Student: The target is a BrnT family toxin from Alphaproteobacteria.

Target sequence: MEIEFDPEKDARNRAERGLPFLLIVHVLAGMVGEYEDTRRDYGETRMTVFGLVNGRLLTATYTRRGDVIRVISLRKANEREQRKWLKRE

Starting nanobody sequence: EVQLVESGGGLVQPGGSLTLSCAASGFTSSIPVIAWYRQAPGKKRELVAGISSGGPVHYMDSVKGRFTISRDNAKNSVYLQMNSLRAEDTAVYYCATFNSGYPLKFGDLEKNLLWGQGTLVTVSS

Computed backbone of the complex, before any changes:
């Protein structure tokens, strides 16, 4: 598995959110939900994932082509998303 | 097959230093993302730091400025230099990478990653 991303977007995400795009590997490892964006993007599958990293719910959007994952965005889940994916019990 | 073997754990005094190694083998097509996790007694495994094939690294806030992750591609090894060690750093340290299997299992960190056997770090006066 290879991870790629736009270095300028990653740098901005680190500066503004404190979240490097490389965290996607840990979001995927702790995944609690995902869905596929089926809109037009020929030759690519666009996915949104929600995962726990050290107890915090994060979400990322990525495309996958074979063994390569390209990170589009990564952020903390908002309150609505937390209610949806973090059911107690 | 992919294998990860940790080494370098031991007993160290507070303020001391220790270097952990993770030897990786069996990768066929790409340089992996490798991460260090740790598990203290009675706690869940937690992410500590990670390093990508391209060189970018990340650290969790609890270790930032004290731990340094690096890799030696010629030896297929990843290192965790731990400085200014504290009692709360006591844990079994694991290196991990993605298991080759897809799809991932929801809510199952331990099955979604390939783990080494772990190496114990004890920080005690």
């Amino acid at each position: 598995m290879e991870i790629e991303f736009d270095p300028e977007k990653d740098a901005r995400n680190r500066a503004e959110r404190g979240l490097p795009f490389l965290l996607i590997v840990h979001v995927l490892a702790g995944m609690v939900g995902e869905y596929e964006d089926t809109r037009r993007d020929y030759g690519e599958t666009r996915m949104t994932v929600f995962g726990l990293v050290n107890g915090r719910l994060l979400t990322a959007t990525y495309t996958r082509r074979g063994d390569v994952i390209r990170v589009i965005s990564l952020r903390k889940a908002n309150e609505r998303e937390q209610r949806k994916w973090l059911k107690r019990e | 097959e992919v294998q990860l073997v940790e080494s370098g754990g031991g007993l160290v005094q507070p303020g001391g230093s220790l270097t952990l190694s993770c030897a990786a083998s069996g990768f066929t097509s790409s340089i992996p993302v490798i991460a260090w996790y740790r598990q203290a007694p009675g706690k869940k495994r937690e992410l500590v730091a990670g390093i990508s094939s391209g060189g970018p690294v990340h650290y969790m806030d609890s270790v930032k400025g004290r731990f340094t992750i690096s890799r030696d591609n010629a030896k297929n090894s990843v290192y965790l230099q731990m400085n200014s060690l504290r009692a709360e750093d006591t844990a079994v340290y694991y290196c991990a990478t993605f298991n080759s299997g897809y799809p991932l299992k929801f809510g199952d960190l331990e099955k979604n990653l390939l783990w080494g056997q772990g190496t114990l770090v004890t920080v005690s006066s």

Tutor: All structures and binding changes here come from computer prediction, not lab measurement.

Student: How does the nanobody fare with H to I at position 58 and G to I at position 107?

Tutor: It comes out behind in the prediction, so the start remains the working design. H58 in CDR2 originally rests against target P20, L22 and H26 and hydrogen-bonds to H26, while G107 in CDR3 makes a backbone-to-backbone hydrogen bond with target M31. The variant cannot be placed reliably, and neither mutation can be blamed alone.

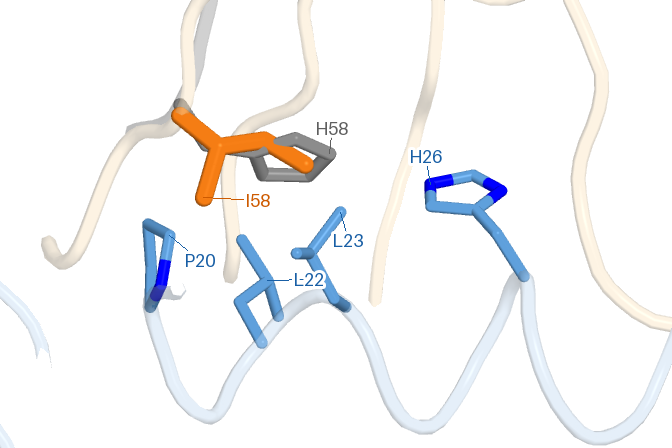
H to I at position 58, with the old side chain gray, the new one orange, and target P20, L22, L23 and H26 blue. Only one of the repeated predictions is pictured each time, with dashes for its possible hydrogen bonds; the text follows the consensus of the predictions, so the two can differ.

Student: What about F to P at position 106?

Tutor: The prediction puts it level, and it is not kept. In CDR3, F106 lies along target M31, V32, G33 and E34. Proline reaches only M31 and V32, and binder L104 loses touch with M31, so the wider contact seems dispensable.

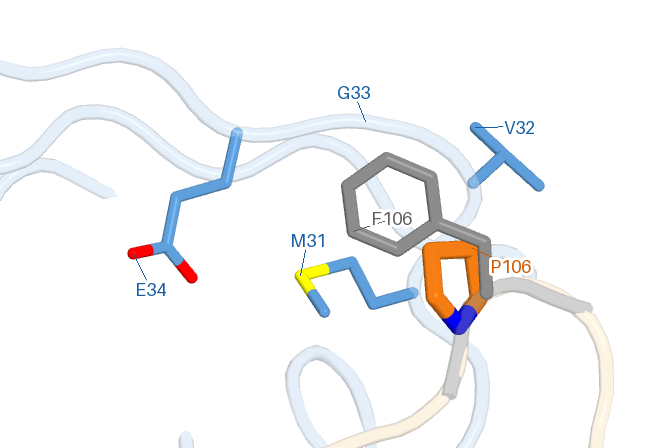
F to P at position 106, beside target M31, V32, G33 and E34.

Student: And K to L at position 105?

Tutor: That comes out about even, so lysine stays. This CDR3 residue only grazes target M31, and leucine finds no lasting contact, suggesting that the side chain contributes little.

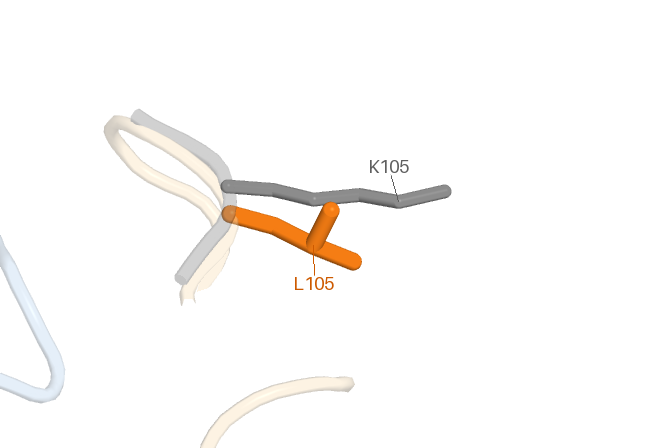
K to L at position 105, with no target residue near enough to draw.

Student: This step pairs I to W at position 51 with F to D at position 98. What happens?

Tutor: The pair comes out far behind and is dropped. I51 in CDR2 has no stable target contact, whereas F98 in CDR3 meets target M1, L28 and A29. Burying aspartate's charge there could be costly, or tryptophan could distort CDR2, but the variant's placement is uncertain and the effects cannot be separated.

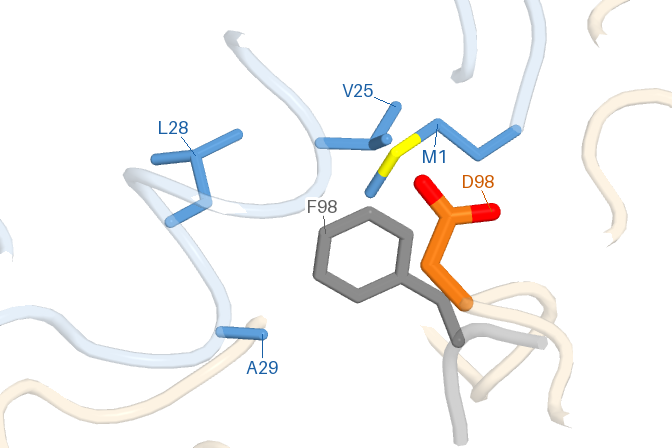
F to D at position 98, overlaid on the earlier pose with target M1, V25, L28 and A29.

Student: What does S to L at position 52 do?

Tutor: It falls far behind in the prediction, so serine stays. S52 in CDR2 sits against L22 on a target helix, and with leucine no dependable arrangement emerges. A hydrophobic neighbour might seem to invite leucine, but there is probably too little room.

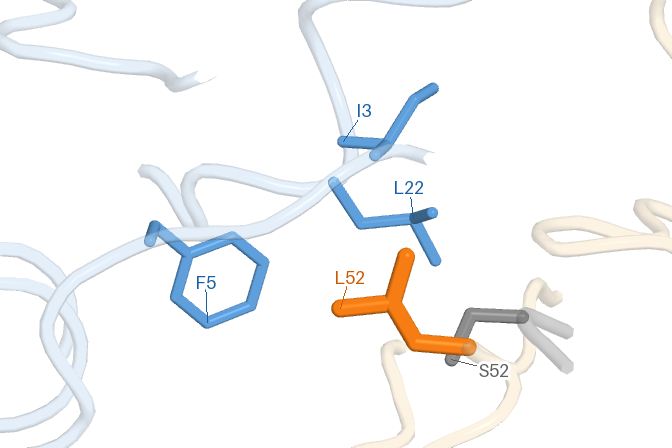
S to L at position 52, near target I3, F5 and L22.

Student: How about F to I at position 98?

Tutor: The two come out level, and phenylalanine remains. Isoleucine keeps target M1 and trades L28 and A29 for V25, so this nonpolar patch apparently does not require an aromatic ring.

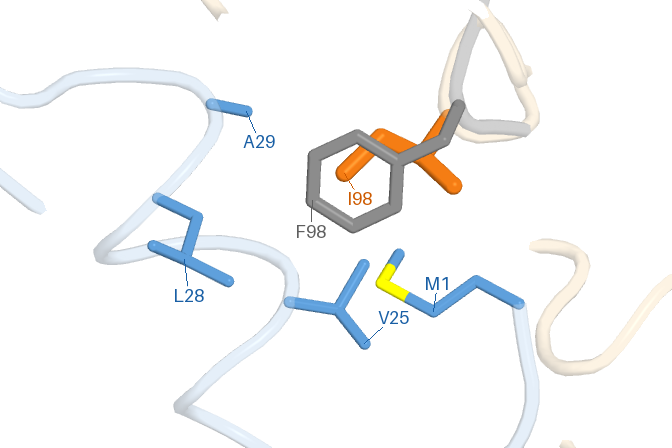
F to I at position 98, with target M1, V25, L28 and A29.

Student: And G to Y at position 50?

Tutor: Tyrosine lands far behind and is discarded. G50 in CDR2 makes no consistent target contact, and the variant has no trustworthy placement. Glycine lacks a side chain, so it may leave space that a large ring would crowd.

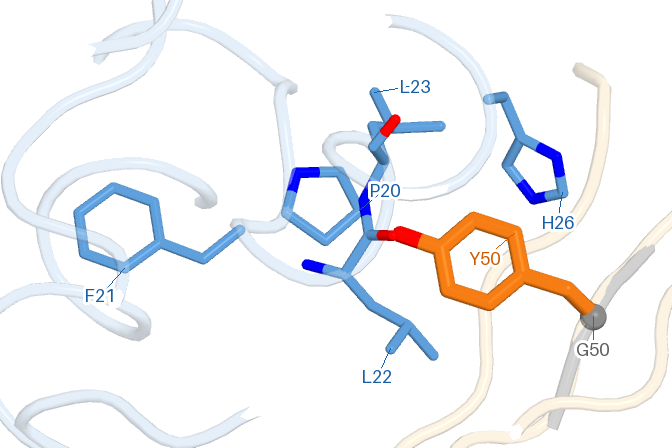
G to Y at position 50, overlaid on the earlier pose with target P20, F21, L22, L23 and H26.

Student: What comes of V to I at position 33?

Tutor: It is roughly a tie, leaving valine in place. Either residue at this CDR1 position leans on target V25, and the extra carbon seems tolerated without adding anything.

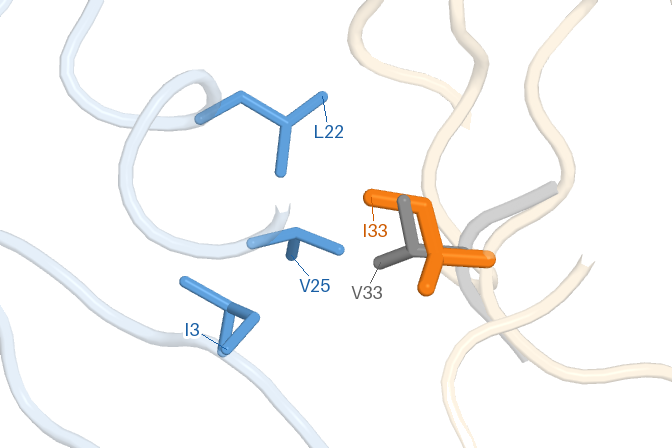
V to I at position 33, near target I3, L22 and V25.

Student: And F to Y at position 106?

Tutor: That also comes out even and is not adopted. Tyrosine retains target M31, G33 and E34 but loses V32, and its hydroxyl brings no apparent benefit.

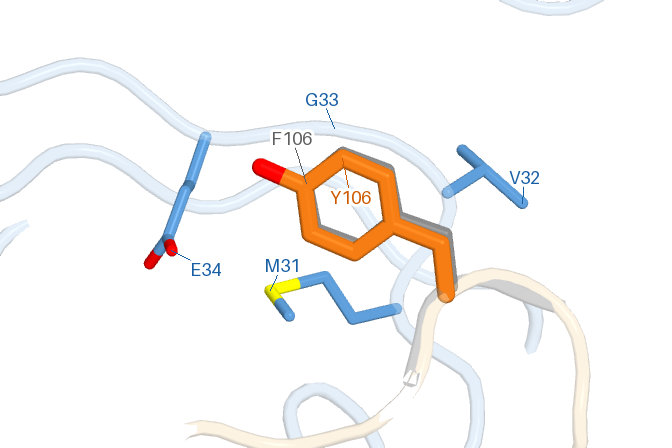
F to Y at position 106, alongside target M31, V32, G33 and E34.

Student: Where does P to S at position 56 land?

Tutor: It comes out ahead in the prediction and joins the working design. Both residues merely brush target L22, so the contacts do not explain the gain. Proline restricts the backbone, and serine may let CDR2 settle more comfortably.

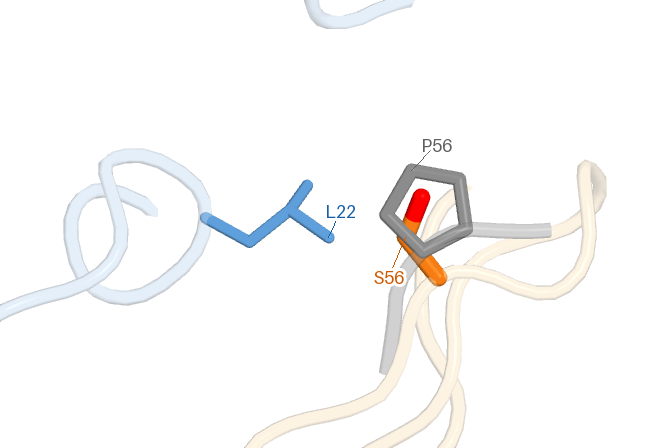
P to S at position 56, beside target L22.

Student: What about H to Y at position 58?

Tutor: The prediction puts tyrosine ahead, and it is carried forward. Like histidine in the working design, it touches target P20, L22, L23 and H26 and hydrogen-bonds to H26. Its larger ring may cover this mostly nonpolar patch more snugly. The gain comes even though binder F98 loses contact with target L28 and A29.

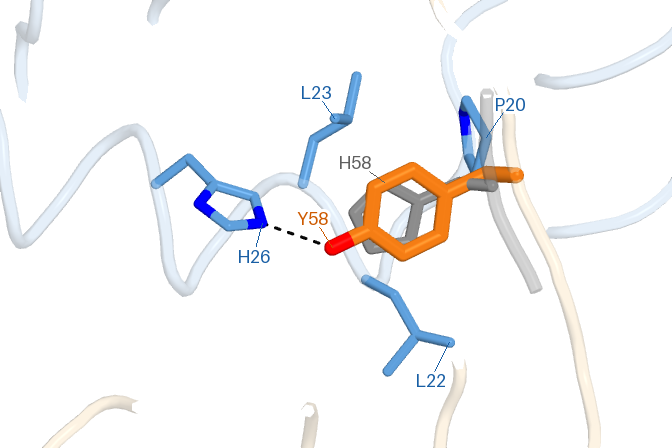
H to Y at position 58, with target P20, L22, L23 and H26.

Student: And Y to R at position 58?

Tutor: Arginine comes out far behind, so tyrosine stays. Tyrosine's packing and its bond to target H26 give way to a complex that cannot be modelled with confidence. Arginine can donate hydrogen bonds too, but a flexible, charged chain probably suits target P20, L22 and L23 less than a ring does.

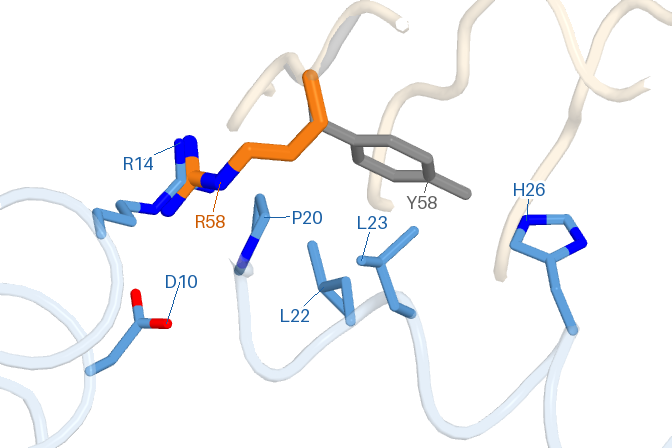
Y to R at position 58, overlaid on the earlier pose with target D10, R14, P20, L22, L23 and H26.

Student: How does F to Y at position 98 compare?

Tutor: It runs level with the working design, which is unchanged. Both rings contact target M1 and V25, and the added hydroxyl gains no new partner.

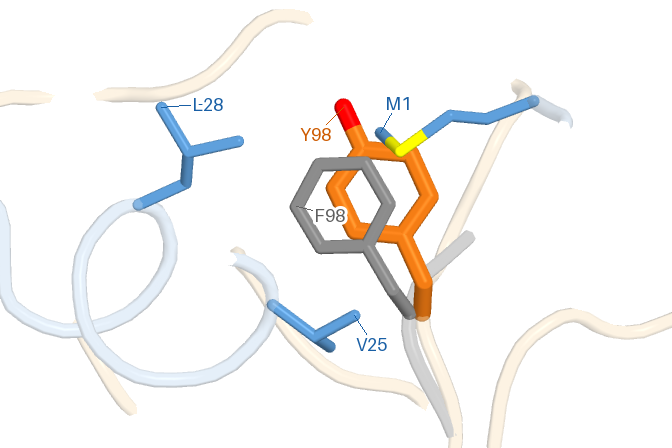
F to Y at position 98, near target M1, V25 and L28.

Student: And V to F at position 33?

Tutor: This step comes out behind, and valine is retained. Phenylalanine still meets target V25, so no lost contact accounts for it. Since isoleucine is tolerated, the ring may simply be too bulky.

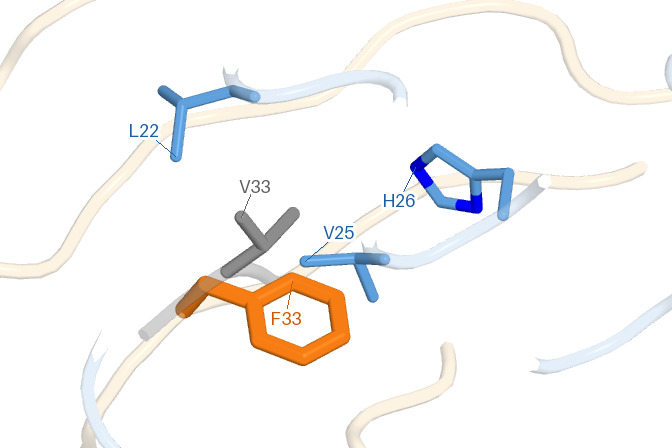
V to F at position 33, with target L22, V25 and H26.

Student: What about F to L at position 98 together with F to P at position 106?

Tutor: Together they come out ahead in the prediction, and both are kept. Binder L98 holds target M1 and V25 and adds A29, while P106 keeps target M31 and V32 but gives up G33 and E34. Leucine may fit its patch better, but it is never tried alone, and proline's tie comes from an earlier design, so the credit belongs to the pair.

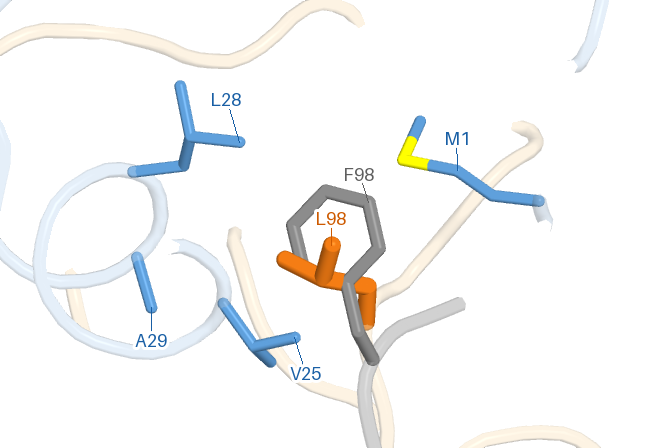
F to L at position 98, among target M1, V25, L28 and A29.

Student: And G to A at position 107?

Tutor: Alanine comes out behind, so glycine stays. The backbone hydrogen bond to target M31 survives, but binder P106 no longer rests on target M31 and V32. Even a methyl group may crowd this spot or disfavor a backbone shape that glycine allows.

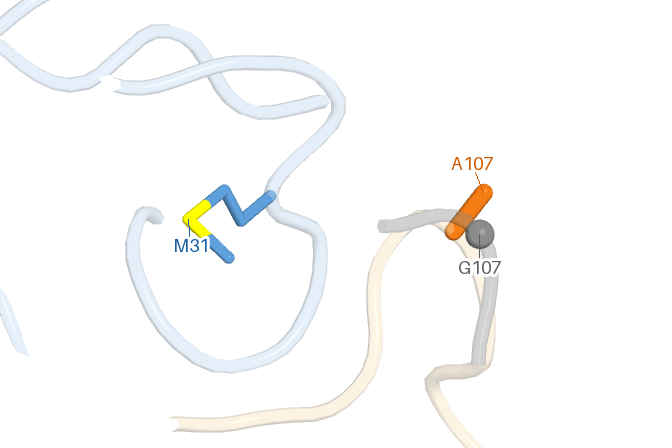
G to A at position 107, beside target M31.

Student: Which design is best overall?

Tutor: The working design, with P to S at position 56, H to Y at position 58, F to L at position 98 and F to P at position 106. It comes out far ahead of the start in the prediction, with a confidently modelled interface.

Its sequence: EVQLVESGGGLVQPGGSLTLSCAASGFTSSIPVIAWYRQAPGKKRELVAGISSGGSVYYMDSVKGRFTISRDNAKNSVYLQMNSLRAEDTAVYYCATLNSGYPLKPGDLEKNLLWGQGTLVTVSS

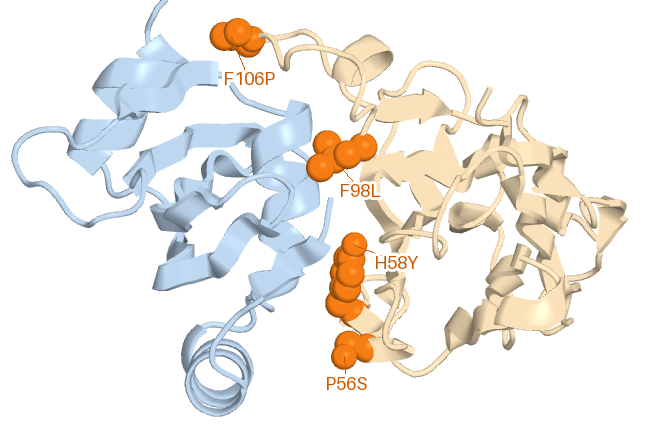
The whole final complex, with the target pale blue, the binder pale orange and the side chains that differ from the start as orange spheres.

Student: So what does this target want from a binder?

Tutor: The predictions favor close, mostly nonpolar packing along the target's helical face from L22 to A29. Several binder residues hold on there without ever being varied. Framework Y37 hydrogen-bonds to target H26, and L47 touches H26 and makes a backbone hydrogen bond to target N54. In CDR3, L104 meets target L28, while L109, N112 and L113 gather around target A29, with N112 bonding to its backbone.

Among the varied binder positions, the predictions favor a hydrogen-bonding ring at 58, preferably tyrosine, and a modest branched side chain at 33. They favor serine over proline at 56, and a hydrophobic residue at 98, with leucine there and proline at 106 the best pairing tried. They argue against enlarging G50, S52 or G107, against a bulky ring at 33 or arginine at 58, and probably against a charge at 98.